# A nanobody interface with a Bacteroidota nucleotidyl transferase domain

The target is a polymerase nucleotidyl transferase domain-containing protein from unclassified Bacteroidota.

Target sequence: MERINKIVILKEIKEQMKKILGENIQDVILFGSYVNGNAHKYSDYDILVVLKNDYDWKLEKEISEICYSIDLKYDIFTDTHLISQNQIKNSIKGKDPLFINALKNGYYV

Starting nanobody, numbered sequentially along the chain: QVQLVETGGGLVQPGGSLRLSCTASGFTFSAYKMTWYRQAPGKQRELVAVILTLGGRTNYTDSVRGRFTISRDNTKNMVYLQMNSLKPEDTAVYYCNVNDGDSWGQGTQVTVSS

Backbone model:
């Protein structure tokens, strides 16, 4: 039941982000572990959005607002991260274990 | 290696204020959500506040909402907890944590008593 709800929520997140980003979205990836997350009030979704192009703080804010609206709608708490293809290849962020693990082991929507 | 150092605790009267600080190193600070937890003697560690990476969104456990404020400074690798209108039930050791991980500092003691 909860796994089905997560997939529906992830698809809605991807759809709303596409309205802003269009073809700039490469992937939306669910990752992380819920082994400790039993607090009813704070459903924790670790999400990575991979973008084809670099982005700025304005786009980060817009995506954050989408995530906040989804959190309110479903009474959950999503932790969404952004990374560009350039950052994956050429930045310290792309070498961080969080992003490496999400890209390698995450669930692609 | 992840290192977390909490400071700013102390003894304060009910209704008082404290500001806790956490210095973090050993990871890309801006990439991770940060949390404050607290643990009173004989109790389980409980979540107090969380601040996300994207957009700086925050959330709080109900007992501190409106009294505590979590914030971060990504340029200094610091996370803060501003604690106002303190009550005796806020007495605990306060810990910061990165991405709900297994690395913990020593914490900082907050004692609220008259």
């Amino acid at each position: 039941m909860e796994r089905i709800n997560k997939i529906v929520i992830l698809k809605e997140i991807k759809e709303q982000m596409k309205k802003i980003l269009g073809e700039n979205i490469q992937d939306v990836i669910l990752f992380g572990s819920y082994v400790n997350g039993n607090a009813h009030k704070y459903s924790d979704y670790d999400i990575l959005v991979v973008l084809k192009n670099d982005y700025d703080w304005k786009l980060e804010k817009e995506i954050s607002e989408i995530c906040y609206s989804i959190d309110l709608k479903y009474d959950i708490f999503t932790d969404t991260h952004l990374i560009s293809q350039n950052q994956i290849k050429n930045s310290i962020k792309g070498k961080d274990p969080l992003f490496i693990n999400a890209l390698k082991n995450g669930y692609y929507v | 290696q992840v290192q977390l150092v909490e400071t700013g605790g102390g003894l304060v009267q009910p209704g008082g204020s404290l500001r806790l600080s956490c210095t973090a190193s050993g990871f890309t600070f801006s990439a991770y959500k940060m949390t404050w937890y607290r643990q009173a003697p004989g109790k389980q560690r409980e979540l107090v506040a969380v601040i996300l990476t994207l957009g700086g969104r925050t959330n709080y456990t109900d007992s501190v909402r409106g009294r505590f404020t979590i914030s971060r400074d990504n340029t200094k690798n610091m996370v803060y907890l501003q604690m106002n209108s303190l009550k005796p039930e806020d007495t605990a050791v306060y810990y910061c944590n990165v991405n709900d991980g297994d690395s913990w500092g020593q914490g900082t003691q907050v004692t609220v008593s008259s």

All structures here are models, so every effect on binding is a prediction, not a measurement.

## Arg57 and the CDR1 loop

The first mutant has proline in place of the binder's Arg57, a CDR2 residue that lies against target Tyr68 and Phe77 and forms a salt bridge with Asp71. The calculation strongly disfavors it and yields no reliable complex. Proline offers neither reach nor charge, and it may also distort the loop.

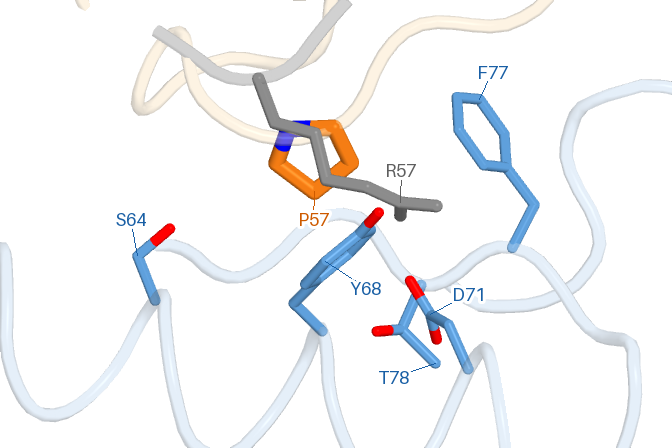
Proline in place of Arg57 near target Tyr68, Asp71 and Phe77, with the old side chain gray, the new one orange and target residues blue. Each close-up shows one of several predicted models, with close polar atoms joined by dashes; a bond that most other predictions lack is treated as absent in the text.

In CDR1, isoleucine goes in place of Ala31, which touches target Phe99 and hydrogen-bonds through the backbone to His81. The predicted effect is strongly positive, and this mutant becomes the parent. Ile31 keeps both interactions and also reaches target Lys93 and Asp96, probably filling space that a methyl group leaves empty.

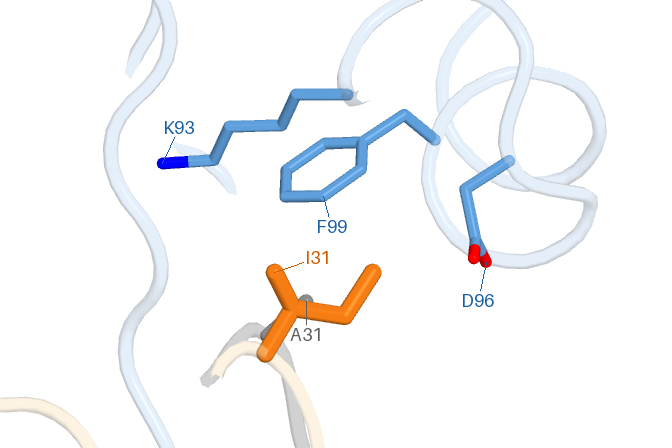
Isoleucine in place of Ala31, with target Lys93, Asp96 and Phe99.

Next comes phenylalanine in place of Tyr32, which rests against target Asp96 and Leu98 and hydrogen-bonds to Asp96. This is computed to be very unfavorable, with no dependable pose. Only a hydroxyl is removed, so its bond to the aspartate appears important.

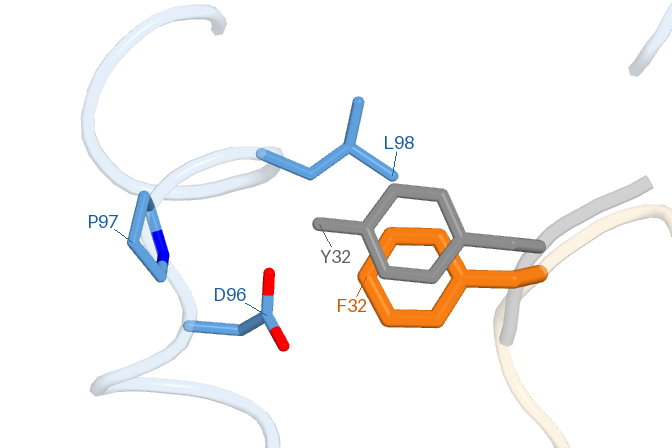
Phenylalanine in place of Tyr32, with target Asp96, Pro97 and Leu98.

Isoleucine in place of Thr28 changes another CDR1 residue that hydrogen-bonds to target Asp96. The predicted effect is negative. The new side chain touches target Ile92 and Asp96, but nonpolar contact seems a poor exchange for a hydrogen bond to a carboxylate.

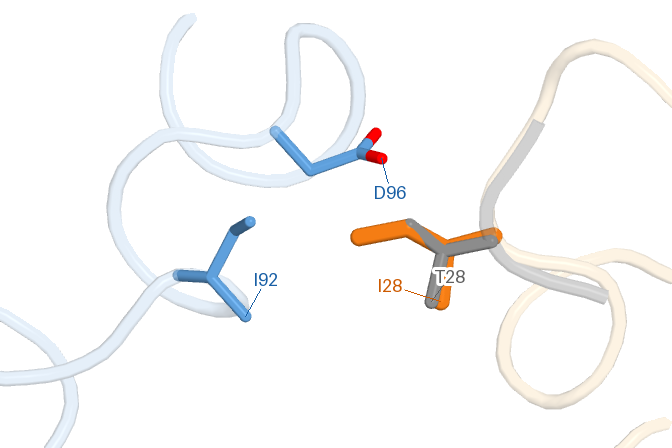
Isoleucine in place of Thr28, with target Ile92 and Asp96.

## Leu54 and the surrounding loop contacts

Tryptophan in place of Leu54 alters a CDR2 residue seated between the target's helix, at Glu60 and Ser64, and its strand, at Thr80 and Leu82. The calculation strongly disfavors the mutant and cannot place it with confidence. The indole is probably too large for this recess.

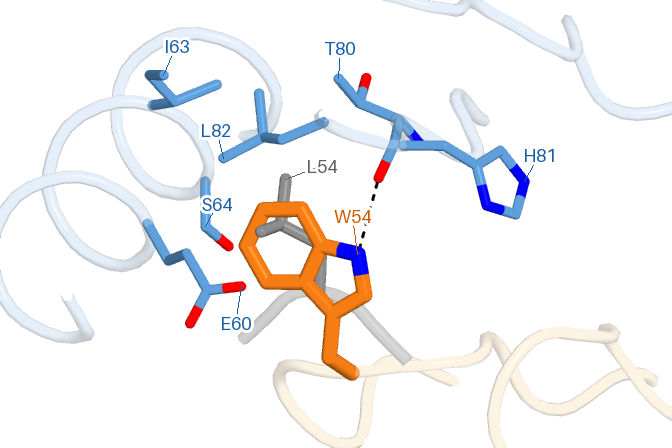
Tryptophan in place of Leu54, with target Glu60, Ser64, Thr80 and Leu82.

Another mutant combines valine in place of Leu54, in that same recess, with valine in place of Thr58, which only grazes target Phe77. The predicted effect is strongly negative, again without a trustworthy pose. Valine may be too short at position 54, although either mutation could be responsible.

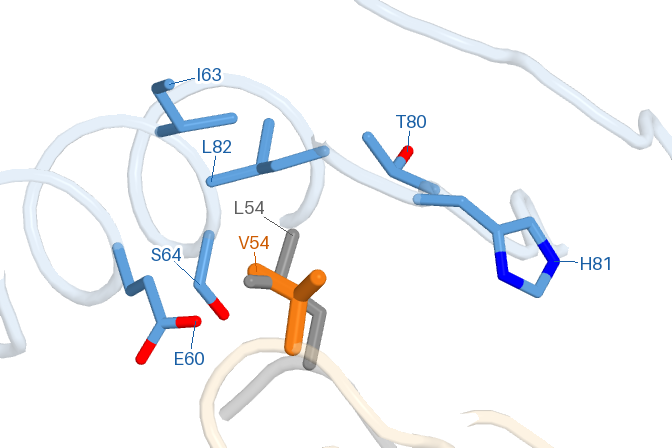
Valine in place of Leu54, with target Glu60, Ser64, Thr80 and Leu82.

Phenylalanine in place of Tyr32, the partner of target Asp96 and Leu98, is now paired with valine in place of Leu52, which lies on target Phe77 and Asp79. The pair is computed to be very unfavorable. Val52 keeps its neighbors, but Phe32 retains only Leu98, and the binder's Thr28 also loses its bond to Asp96. Since Phe32 alone is already costly, this says little about Val52.

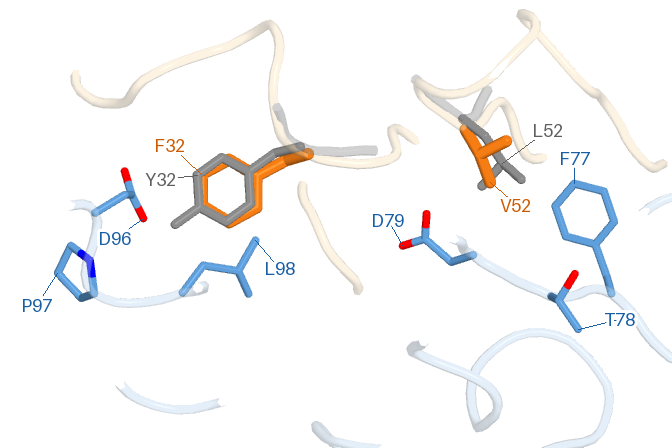
Valine in place of Leu52 and phenylalanine in place of Tyr32, with target Phe77, Asp79, Asp96 and Leu98.

Glutamine in place of Leu54 puts an amide where leucine meets target Glu60, Ser64, Thr80 and Leu82. It is strongly disfavored by the calculation. Gln54 makes no consistent contact, while binder Ile31, Lys33 and Leu52 pick up target Leu98, Asp46 and Asp44, respectively. This suggests that the nanobody shifts when a polar group replaces its hydrophobic anchor.

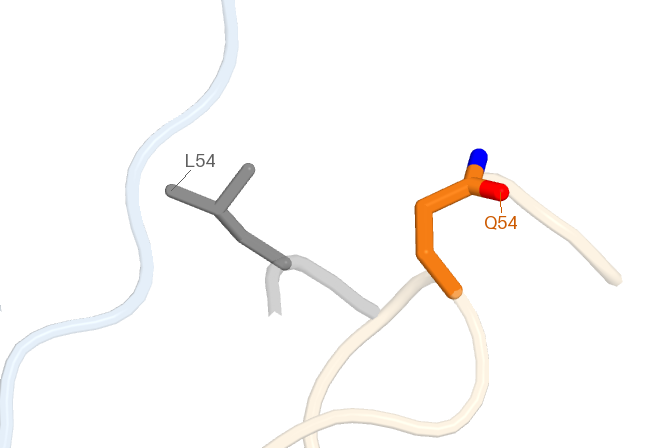
Glutamine in place of Leu54, with the old binder laid onto the new pose and no target residue close enough to be drawn.

Back in CDR1, asparagine in place of Tyr32 comes with serine in place of Lys33. In the parent, the tyrosine engages target Asp96 and Leu98, and the lysine hydrogen-bonds to Ser43. The predicted effect is negative. Asn32 preserves a bond to Asp96 but lacks the ring's packing. Ser33 bonds to target Asp79 and touches Tyr42, as binder Thr35 and Asp100 now also do. The cost could come from the missing ring, the missing charge or both.

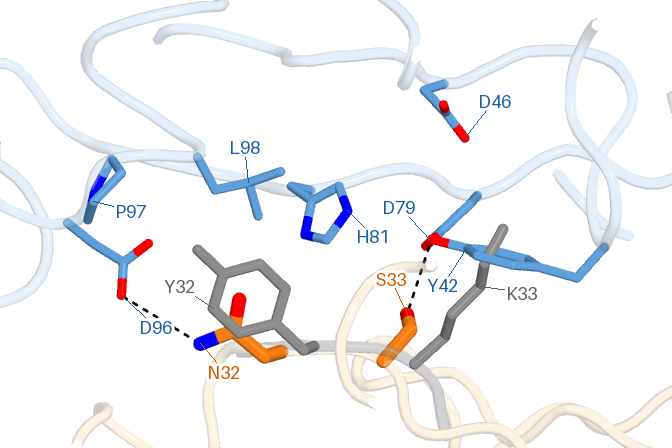
Serine in place of Lys33 and asparagine in place of Tyr32, with target Tyr42, Asp79, Asp96 and Leu98.

## Along the target strand

Serine in place of Thr53 is combined with lysine in place of Asn59, both in CDR2. The threonine just brushes target His81, while the asparagine contacts Tyr42 and Phe77. The calculation favors this mutant, and both mutations enter the parent. Ser53 stays marginal, and Lys59 keeps only Phe77. These contacts do not explain the gain, and neither mutation can be credited alone.

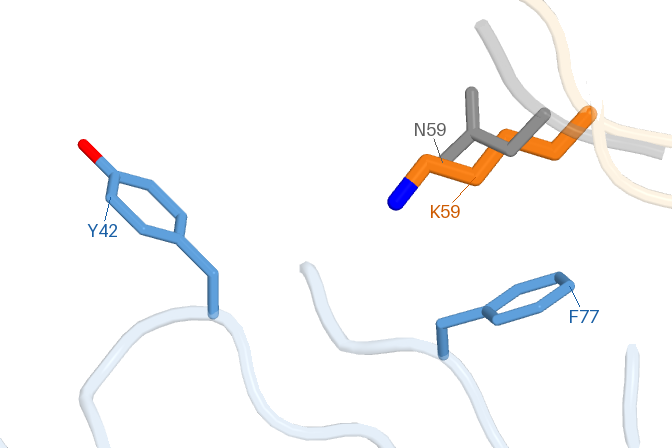
Lysine in place of Asn59, with target Tyr42 and Phe77.

Tyrosine in place of Arg57 revisits the side chain that lies along target Tyr68, Asp71 and Phe77 and pairs with the charge of Asp71. The change is computed to be unfavorable. Tyr57 keeps the same neighbors, but the salt bridge becomes a neutral hydrogen bond, suggesting that the charge itself matters.

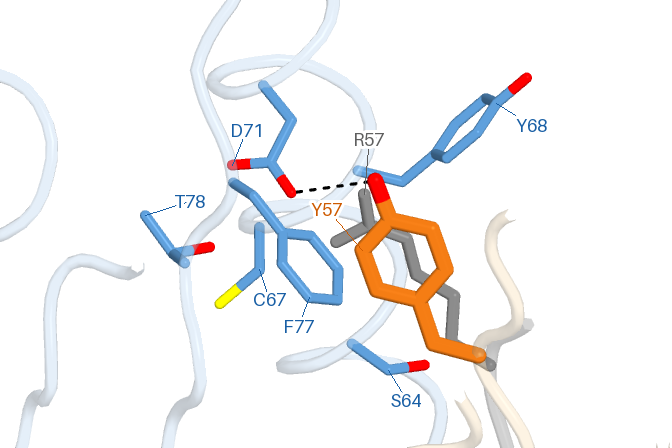
Tyrosine in place of Arg57, with target Tyr68, Asp71 and Phe77.

The next mutant carries arginine in place of Lys33 and glutamine in place of Leu52. Here the lysine forms a salt bridge with target Asp44 and touches Asp79, and the leucine covers Phe77 and Asp79. The predicted effect is strongly negative. Yet Arg33 bridges to target Asp44, Asp46 and Asp79, Gln52 keeps its neighbors and bonds to the Thr78 backbone, and binder Ser53 bonds to Asp79. The contacts give no clear reason for the loss, though stripping water from so many polar groups may cost more than their bonds return.

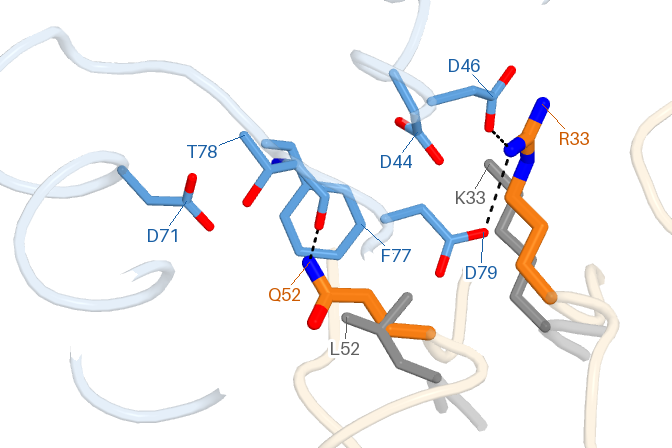
Arginine in place of Lys33 and glutamine in place of Leu52, with target Asp44, Asp46, Phe77, Thr78 and Asp79.

## CDR2 against the target helix

Alanine in place of Gly55 adds a methyl where the binder only skims target Ser64. The mutation is favored by the calculation and joins the parent. Ala55 itself makes only light contact with target Glu60, Lys61 and Ser64, but binder Leu54 now reaches Ile63, and Arg57 bonds to the backbone of Thr78. Alanine may steady the loop so that these neighbors sit better.

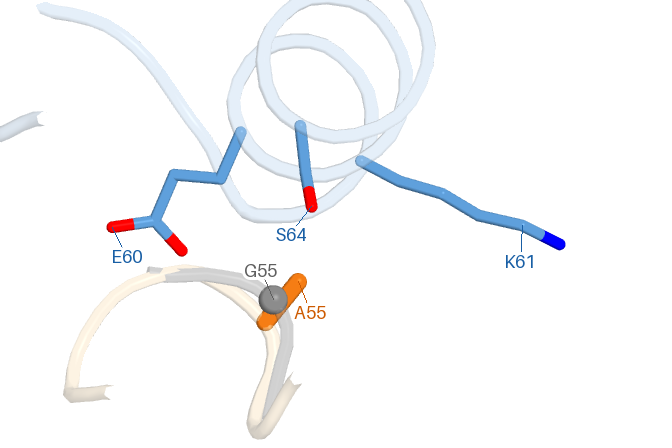
Alanine in place of Gly55, with target Glu60, Lys61 and Ser64.

Tryptophan in place of Leu54 is tried on this parent, where leucine contacts target Glu60, Ile63, Ser64, Thr80 and Leu82. It is computed to be very unfavorable. Trp54 holds only Glu60, while binder Lys33 gains packing with target Asp44 and a salt bridge to Asp46. The ring seems unable to enter the recess.

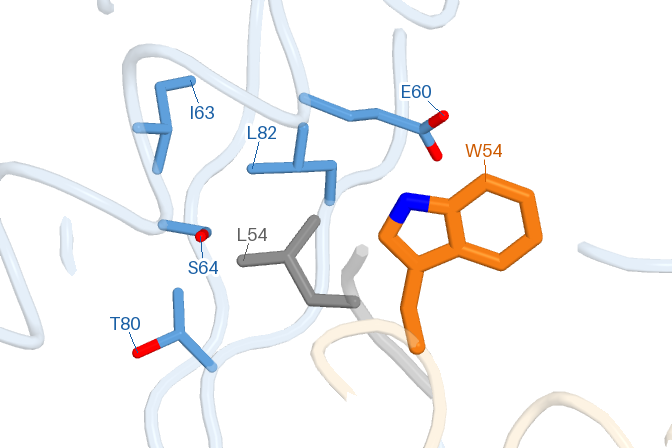
Tryptophan in place of Leu54, with target Glu60, Ile63, Ser64, Thr80 and Leu82.

Isoleucine in place of Arg57 replaces a residue that now engages target Tyr68, Phe77, Asp71 and the Thr78 backbone. The calculation strongly disfavors it. Ile57 touches only target Ser64, and binder Leu54 loses Ile63. A short, branched hydrocarbon apparently supplies neither the polar bonds nor the reach to the aromatic rings.

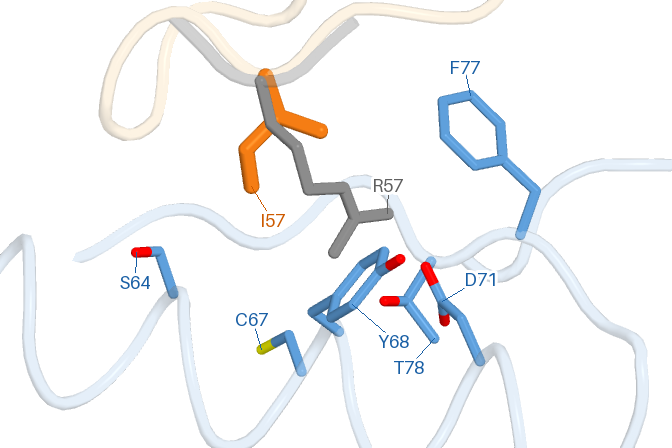
Isoleucine in place of Arg57, with target Ser64, Tyr68, Asp71, Phe77 and Thr78.

Valine in place of Leu54, between the target's helix and strand, is paired with glycine in place of Asp100, a CDR3 residue close to the like-charged target Asp44. The predicted effect is strongly negative. Val54 merely grazes target Thr80, Gly100 has no persistent contact, and binder Lys33 gains a salt bridge to Asp46. Emptying the recess plausibly outweighs any relief of repulsion, although the mutations are not separated.

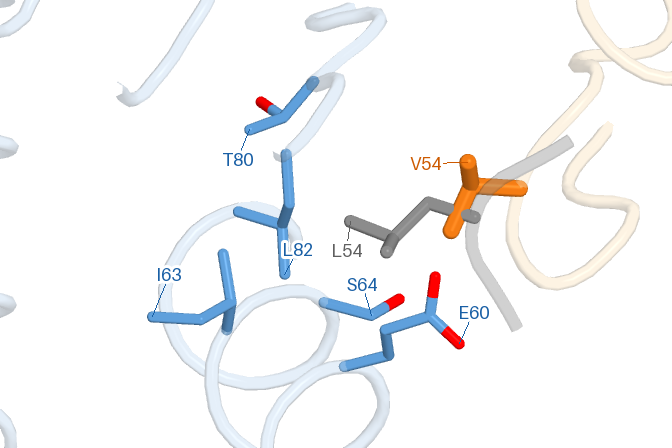
Valine in place of Leu54, with target Glu60, Ile63, Ser64, Thr80 and Leu82.

## What the target asks of a binder

The best design carries Ile31, Ser53, Ala55 and Lys59. The calculation strongly favors it over the starting nanobody and models its interface with confidence.

Final sequence: QVQLVETGGGLVQPGGSLRLSCTASGFTFSIYKMTWYRQAPGKQRELVAVILSLAGRTKYTDSVRGRFTISRDNTKNMVYLQMNSLKPEDTAVYYCNVNDGDSWGQGTQVTVSS

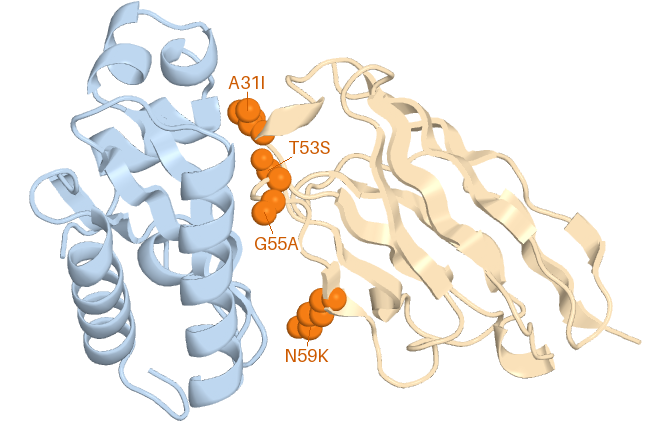
The whole final complex, with the target pale blue, the binder pale orange and side chains that differ from the start as orange spheres.

The predictions favor an interface carried by CDR1 and CDR2. In CDR1, they prefer isoleucine to alanine at position 31, against target Phe99, with hydrogen-bond donors at positions 28 and 32 for target Asp96. Tyrosine suits position 32 because it also covers target Leu98. Lys33 pairs with target Asp44.

In CDR2, they favor leucine at position 54, beside target Ile63 and Leu82, and alanine over glycine at position 55. Position 57 calls for arginine's length and charge, to lie along target Tyr68 and Phe77 and pair with Asp71. Binder Val50, Leu52 and Lys59 also cover Phe77, though Lys59 is supported only together with Ser53.

The calculations argue against removing the donors to target Asp96, losing the charge at binder position 57, or replacing Leu54 with something bulkier, polar or, probably, shorter. Extra salt bridges to the target's aspartates do not by themselves signal better predicted binding.